# Nanobody binding to an HTH cro/C1-type domain-containing protein

Target, an HTH cro/C1-type domain-containing protein: MPDAEKELETVTSEIEAGIKAALVKHNISQAELSYLINENRPQITQAIKGYPGKRFVLIRKKIYQELNMN

Starting nanobody, numbered sequentially: QVQLVESGGGLVQPGGSLRLSCAASGSTDDFFLRGWYRQAPGKQRELVAHISRAGTADYADSVKGRFTISRDNAKNTVYLQMNSLKPEDTAVYYCNEGRLSPTDDSGGITIIIDSWGQGTQVTVSS

Structure prediction before any mutation:
């Protein structure tokens, strides 16, 4: 039980850190990312934070493709 | 050094179709948008369409519903399908790669185009 919660927190933190690092590397704002992947900013913020669900998985896939993270 | 090669232009009757191709070679890591512009004699070069890596496309009003931009990331190639062609579509068509200019988080997108292809002529005869 506690180990599964620690792993979840680690994975979501790694998701956020990875995407933010890629945004810095490419000098891309979240506003620019919103345009490039056609998603609104609140949903991008939630996707970056590792929110669960099919919608946010699909948004993260677009982010990964756009930022060449695959 | 990016090289861009356009192909697929030609002479076509009104109502006809053409498909343009733009193959790119070189680094594309900093280029987020691929696009088509056109320039008719005596006119300024104007945007026709552009597309992001994730497949988000945007079109000039004059071509919406008639033209479709697409990309094949494995081949590093962008296509412009042009249907229902009109004499007003006669121009030299140029492809490009665009990078984003640094902006603050206040919004807005600024696209910097560092290189153009040589162009391909599209002529729609009346």
């Amino acid at each position: 039980m506690p180990d599964a919660e620690k792993e979840l927190e680690t994975v979501t933190s790694e998701i956020e850190a990875g995407i933010k690092a890629a945004l810095v590397k490419h000098n891309i704002s979240q506003a620019e990312l919103s345009y490039l992947i056609n998603e609104n900013r609140p949903q991008i913020t939630q996707a970056i934070k590792g929110y669960p669900g099919k919608r946010f998985v699909l948004i993260r896939k677009k982010i990964y493709q756009e930022l060449n993270m695959n | 050094q990016v090289q861009l090669v356009e192909s697929g232009g030609g002479l076509v009757q009104p109502g006809g179709s053409l498909r343009l191709s733009c193959a790119a070679s070189g680094s594309t890591d900093d280029f987020f948008l691929r696009g088509w512009y056109r320039q008719a004699p005596g006119k300024q070069r104007e945007l026709v369409a552009h597309i992001s890596r994730a497949g988000t496309a945007d079109y000039a009003d004059s071509v919406k519903g008639r033209f479709t931009i697409s990309r094949d990331n494995a081949k590093n190639t962008v296509y412009l399908q042009m249907n229902s062609l009109k004499p007003e579509d006669t121009a030299v068509y140029y492809c490009n790669e665009g990078r984003l200019s640094p902006t603050d988080d206040s919004g807005g997108i600024t696209i910097i185009i560092d290189s153009w292809g040589q162009g391909t002529q599209v002529t729609v005869s009346s």

All structures and binding effects here are computed by a model, not measured.

## CDR loops facing target L36 and E66

F32D+R53K+A54M alters the starting design, which is the first reference. Binder F32 rests against target H26, I28, L36 and E66, while binder R53 and A54 hydrogen-bond to target E66. Checked in silico, the variant looks like a large downgrade. The model cannot place it reliably. A carboxylate beside target I28, L36 and E66 may be poorly suited, though any of the mutations could be responsible.

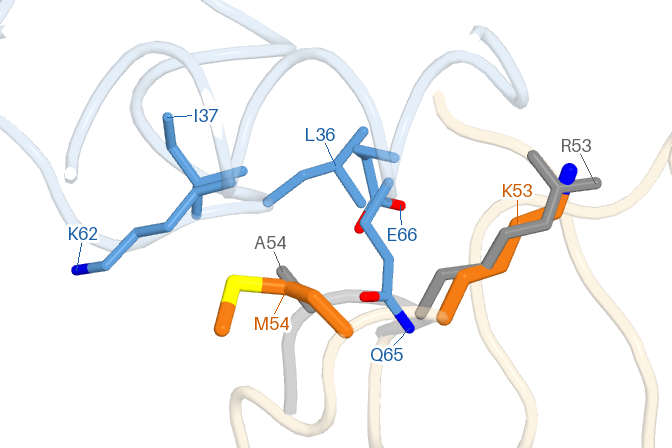
Binder A54M and R53K near target L36, K62, Q65 and E66, with old side chains gray, new ones orange and target residues blue. Here and below, any dashes link polar atoms that lie close in one sampled model; the text goes by what most predictions agree on, which may be fewer bonds.

T56K+D105W replaces binder T56, which hydrogen-bonds to the target L36 backbone and touches target N38, and binder D105, which has no lasting contact. For this variant, binding probably stays about the same, and the reference is kept. Binder K56 lies along target Y35, L36 and N38, and binder D58 gains a hydrogen bond to target Y35, perhaps offsetting the lost bond. Binder W105 stays unengaged.

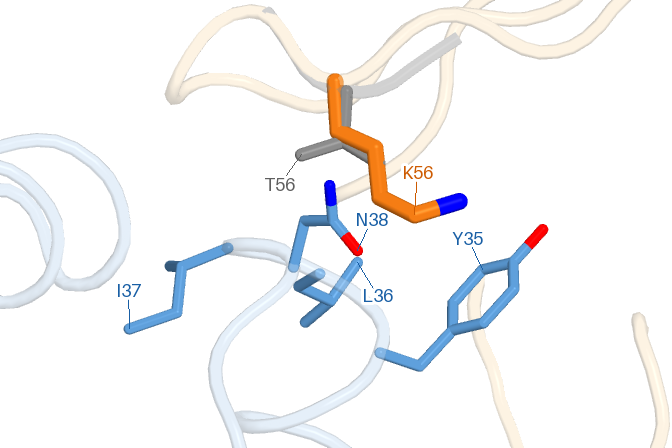
Binder T56K beside target Y35, L36, I37 and N38.

F32L+L100V+S101L changes binder F32 along with L100, which sits on target E32 and L36, and binder S101, which grazes target E32. It may make the binder less potent than the reference and is dropped. Binder L32 keeps target I28 and L36 but loses H26 and E66, suggesting that a ring spans this patch better. Binder V100 adds target Y35, while binder I109 loses target E32.

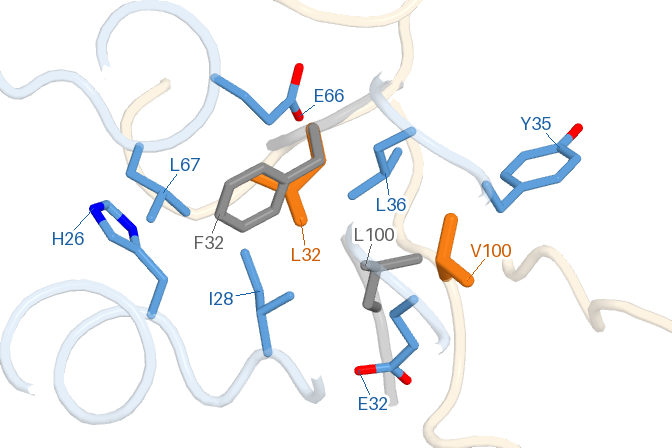
Binder F32L and L100V with target H26, I28, E32, Y35, L36 and E66.

T56L+I109Y removes the binder hydroxyl that bonds to the target L36 backbone and enlarges binder I109, which leans on target E32 and Y35. In predicted binding, it is a long step backward and is discarded. No dependable complex emerges, so crowding by the new tyrosine is only a guess.

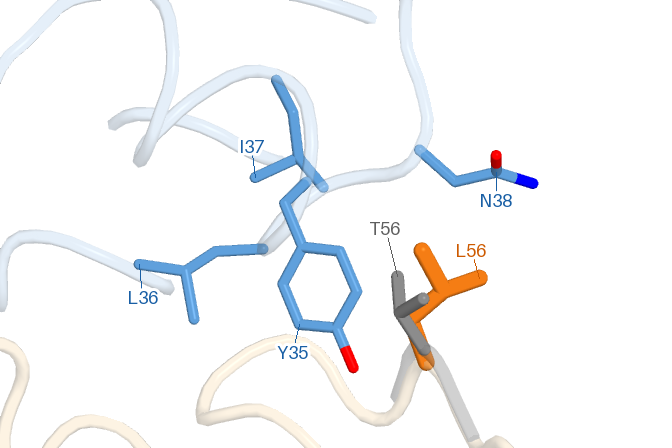
Binder T56L overlaid on the reference pose, near target Y35, L36 and N38.

F32Y+A54R+I109H adds a hydroxyl to the binder ring facing target I28 and L36, lengthens the alanine beside target E66, and puts a polar ring where isoleucine meets target E32 and Y35. It is predicted to weaken binding greatly and is not kept. Its placement is uncertain, and the cause could be bulk, polarity or both.

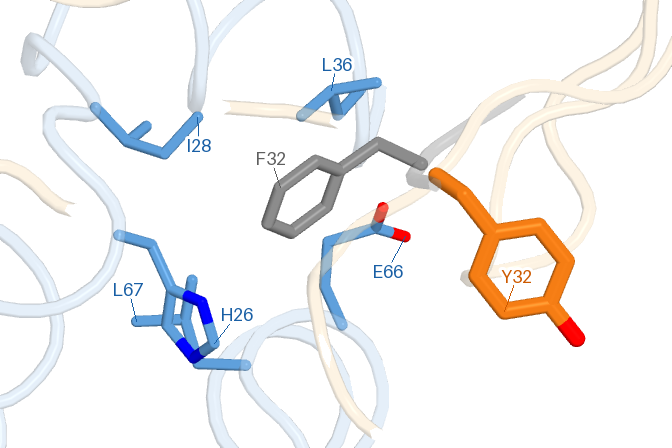
Binder F32Y overlaid on the reference pose, among target H26, I28, L36 and E66.

S52F+L100P+T103G replaces binder S52, which touches target L36 and hydrogen-bonds to its backbone, binder L100 on target E32 and L36, and the unengaged binder T103. The model expects binding to fall sharply, so the reference stands. There is no trustworthy pose, but phenylalanine cannot make serine's side-chain bond and may not fit its space.

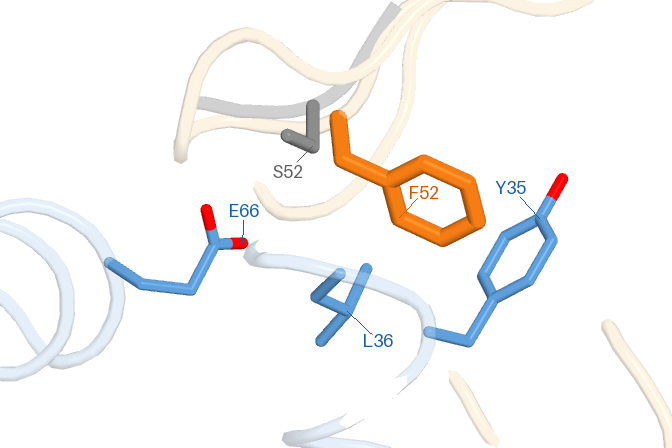
Binder S52F overlaid on the reference pose, with target Y35, L36 and E66.

S52L+G108K changes the same serine at target L36, together with binder G108, which makes no stable contact. In silico, this looks like a major downgrade and is set aside. Again the model finds no convincing arrangement. Both variants at binder position 52 are consistent with a need for a small polar residue, although neither isolates it.

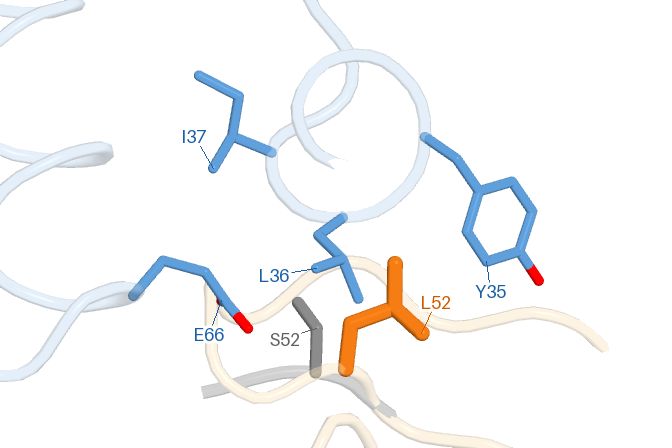
Binder S52L overlaid on the reference pose, with target Y35, L36, I37 and E66.

## CDR loops around target E32, Y35 and E66

F32H+L100P swaps the binder ring lying across target H26, I28, L36 and E66 and the leucine on target E32 and L36. For this variant, binding probably improves, and it becomes the reference. Binder H32 keeps most of the packing and hydrogen-bonds to target E66. Binder P100 retains leucine's partners and, like binder I111, reaches target Y35. Histidine plausibly suits a hydrophobic patch with an acidic rim, while proline may steady CDR3. L100P is thus tolerated, at least alongside F32H.

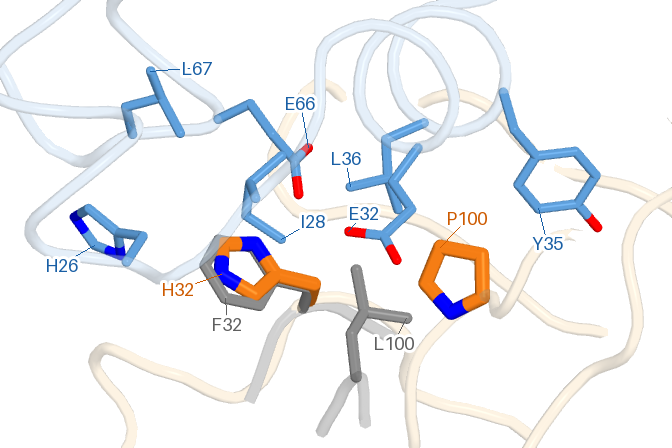
Binder F32H and L100P with target H26, I28, E32, Y35, L36 and E66.

S101R+P102L+I113V lies in CDR3, where binder S101 brushes target E32, binder P102 rests on it, and binder I113 has no steady partner. The mutations may render the binder more potent, and they are carried forward. Binder L102 contacts target A31 and E32 and makes a backbone hydrogen bond to the latter, while binder R101 remains peripheral. Replacing proline frees a backbone NH, a plausible source of the gain.

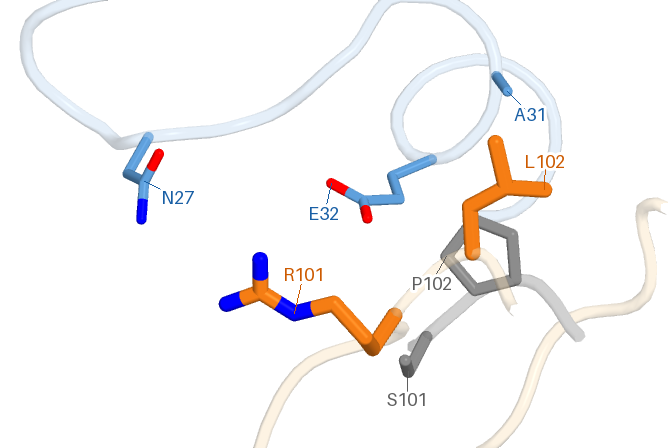
Binder P102L and S101R near target N27, A31 and E32.

D29L+P100I replaces binder D29, hydrogen-bonded to target N68, and binder P100, seated on target E32, Y35 and L36. In modelled binding, it is a step backward and is dropped. Binder I100 has the same partners, while binder L29 trades target N68 for a backbone bond to target H26. Binder H32, H50 and R53 also shed contacts, so proline's shape may help seat the wider interface.

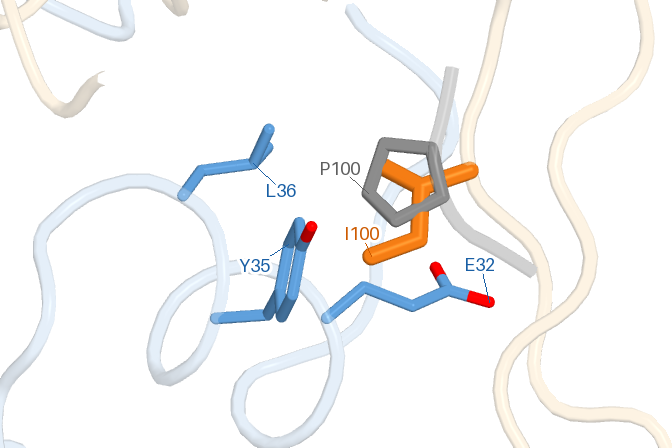
Binder P100I against target E32, Y35 and L36.

R53K+T56N alters CDR2. Binder R53 bonds to target Q65 and E66 through its backbone and to target N68 through its side chain, and binder T56 bonds to the target L36 backbone. The pair leaves predicted binding essentially unchanged and is not adopted. Binder K53 keeps the backbone bonds, and binder N56 bonds to the backbone of target Y35 and L36. The links to target N68 disappear, suggesting that they are dispensable or compensated.

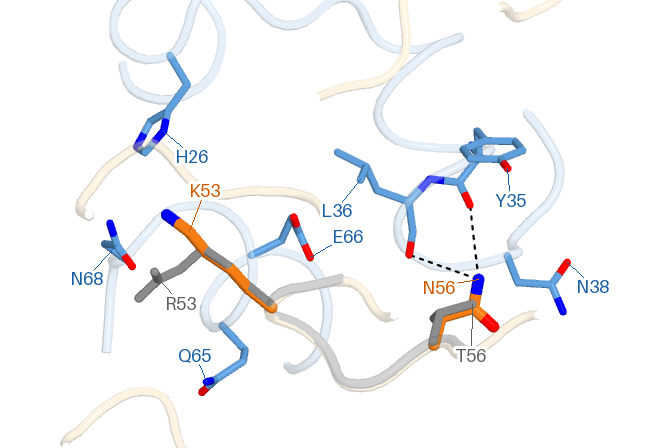
Binder R53K and T56N with target Y35, L36, Q65, E66 and N68.

## The edge around target H26 and N27

D30N+D114L removes the charges of binder D30, which skims target H26, and binder D114, which has no persistent contact. The model expects binding to rise, and this becomes the reference. Binder N30 hydrogen-bonds to target H26, and binder R99 gains a bond to that residue's backbone. Binder L114 stays unengaged. The new bonds or the reduced negative charge could explain the gain.

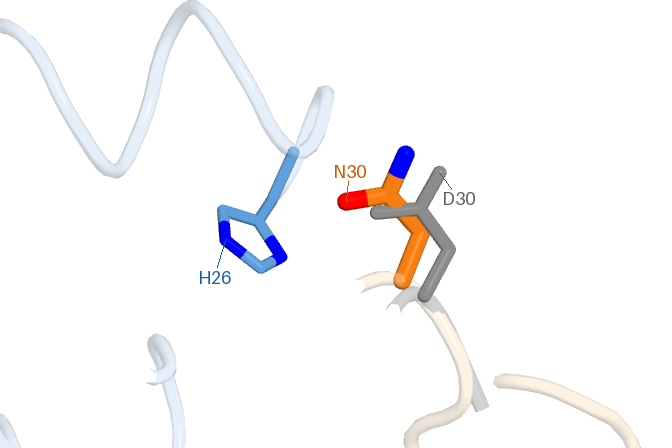
Binder D30N beside target H26.

T56D+R99Q changes binder T56, bonded to the target L36 backbone, and binder R99, bonded to the backbone of target H26 and N27. Checked computationally, it looks like a downgrade and is not kept. Binder D56 makes only glancing contact, and binder Q99 keeps target H26 but loses N27. Since T56K gave up the same backbone bond without evident cost, the shorter reach of glutamine or the more negative charge may matter more.

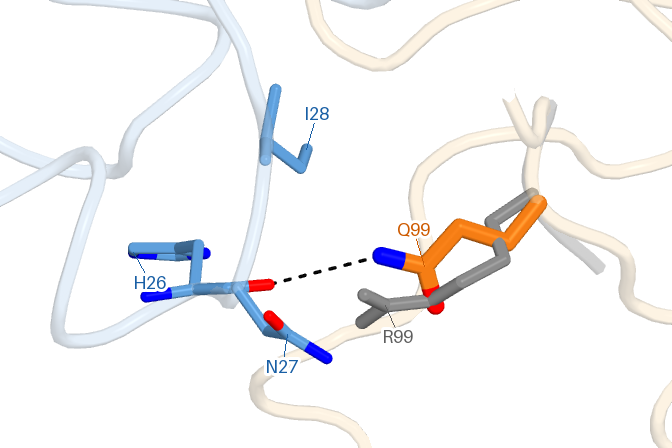
Binder R99Q near target H26, N27 and I28.

D29F+F31A replaces binder D29, bonded to target N68, and binder F31, which has no regular contact. For this variant, binding probably persists unchanged, and the reference stays. Binder F29 lies against target K25 and H26, while binder N30 and R99 lose their bonds to target H26. New packing may balance the losses, or those bonds may contribute little.

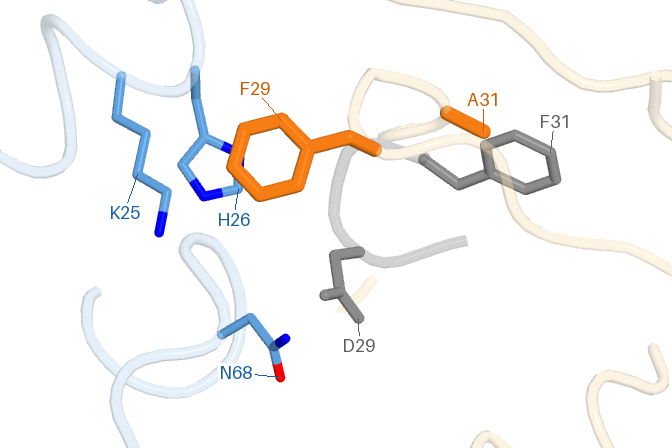
Binder D29F and F31A with target K25, H26 and N68.

## The target helices carrying E32 and E66

H32F+P100L+L102P restores starting residues. Binder H32 currently hydrogen-bonds to target H26 and E66, binder P100 covers target E32, Y35 and L36, and the binder L102 backbone bonds to target E32. The reversal may leave the binder far less potent than the reference and is discarded. Binder F32 lacks histidine's bonds and binder P102 hardly reaches target E32, while binder L100 keeps the same partners. Binder R101 also loses a salt bridge to target E32. The pattern suggests that polar contacts matter alongside packing.

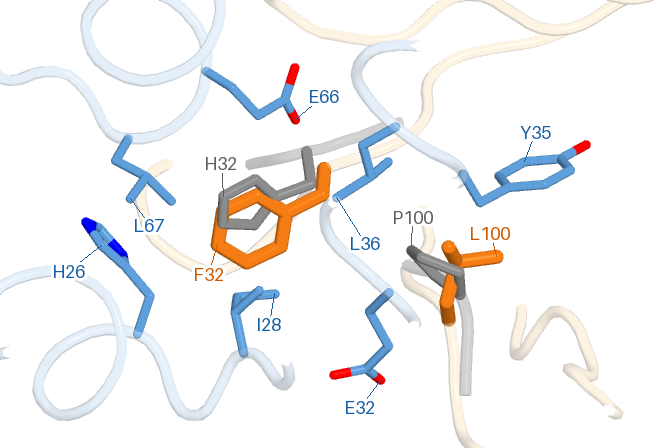
Binder H32F and P100L with target H26, I28, E32, Y35, L36 and E66.

A54Y+I109W puts large aromatics at binder A54, which touches target K62 and bonds through its backbone to target E66, and at binder I109, on target E32 and Y35. In computed binding, it is a large step backward and is dropped. The complex is too uncertain to interpret. Tight space at either site would fit the earlier variants, but neither position is mutated alone.

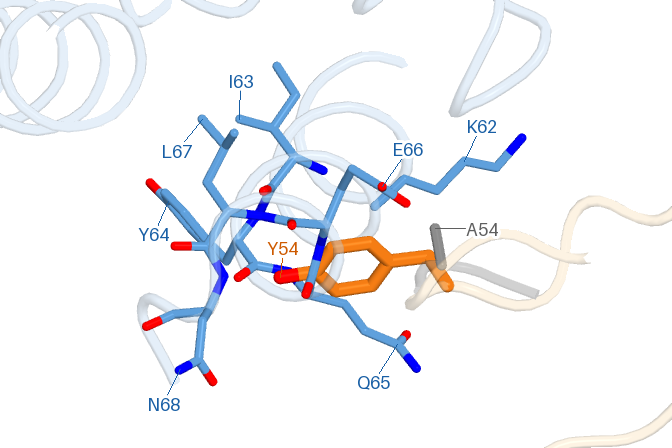
Binder A54Y overlaid on the reference pose, near target K62, Q65, E66 and N68.

R34M+L102T changes binder R34, which has no sustained target contact, and binder L102, which touches target A31 and bonds through its backbone to target E32. It is predicted to strengthen binding and becomes the reference. Binder T102 keeps the backbone bond and adds side-chain hydrogen bonds to target S29 and E32, although binder R101 loses its salt bridge. A hydroxyl seems to suit this polar spot, and R34M may contribute indirectly.

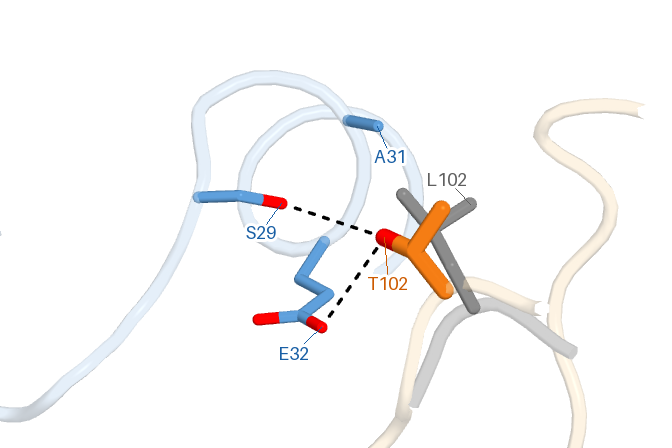
Binder L102T with target S29, A31 and E32.

## The whole interface

The best design overall carries D30N+F32H+R34M+L100P+S101R+P102T+I113V+D114L. It is predicted to bind far better than the start, with a confidently modelled interface.

Final nanobody: QVQLVESGGGLVQPGGSLRLSCAASGSTDNFHLMGWYRQAPGKQRELVAHISRAGTADYADSVKGRFTISRDNAKNTVYLQMNSLKPEDTAVYYCNEGRPRTTDDSGGITIIVLSWGQGTQVTVSS

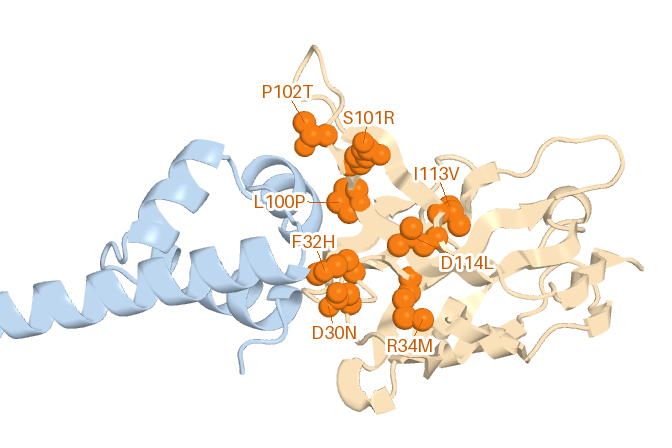
The final complex, with the target pale blue, the binder pale orange and side chains that differ from the start as orange spheres.

The predictions favor a binder that covers target I28, Y35 and L36 while hydrogen-bonding to target E32 and E66. Because mutations are always combined, the preferences at single positions are inferences. On the binder, they point to histidine at 32, proline at 100, and a free backbone NH at 102, preferably with threonine's hydroxyl. They also favor keeping binder S52 and A54 small, I109 aliphatic, and R99 long and positive. Binder position 53 accepts arginine or lysine, and 56 accepts threonine, asparagine or lysine.

The predictions argue against bulky residues at binder positions 52 and 54, aromatic rings at 109, aspartate at 32 or 56, and proline at 102.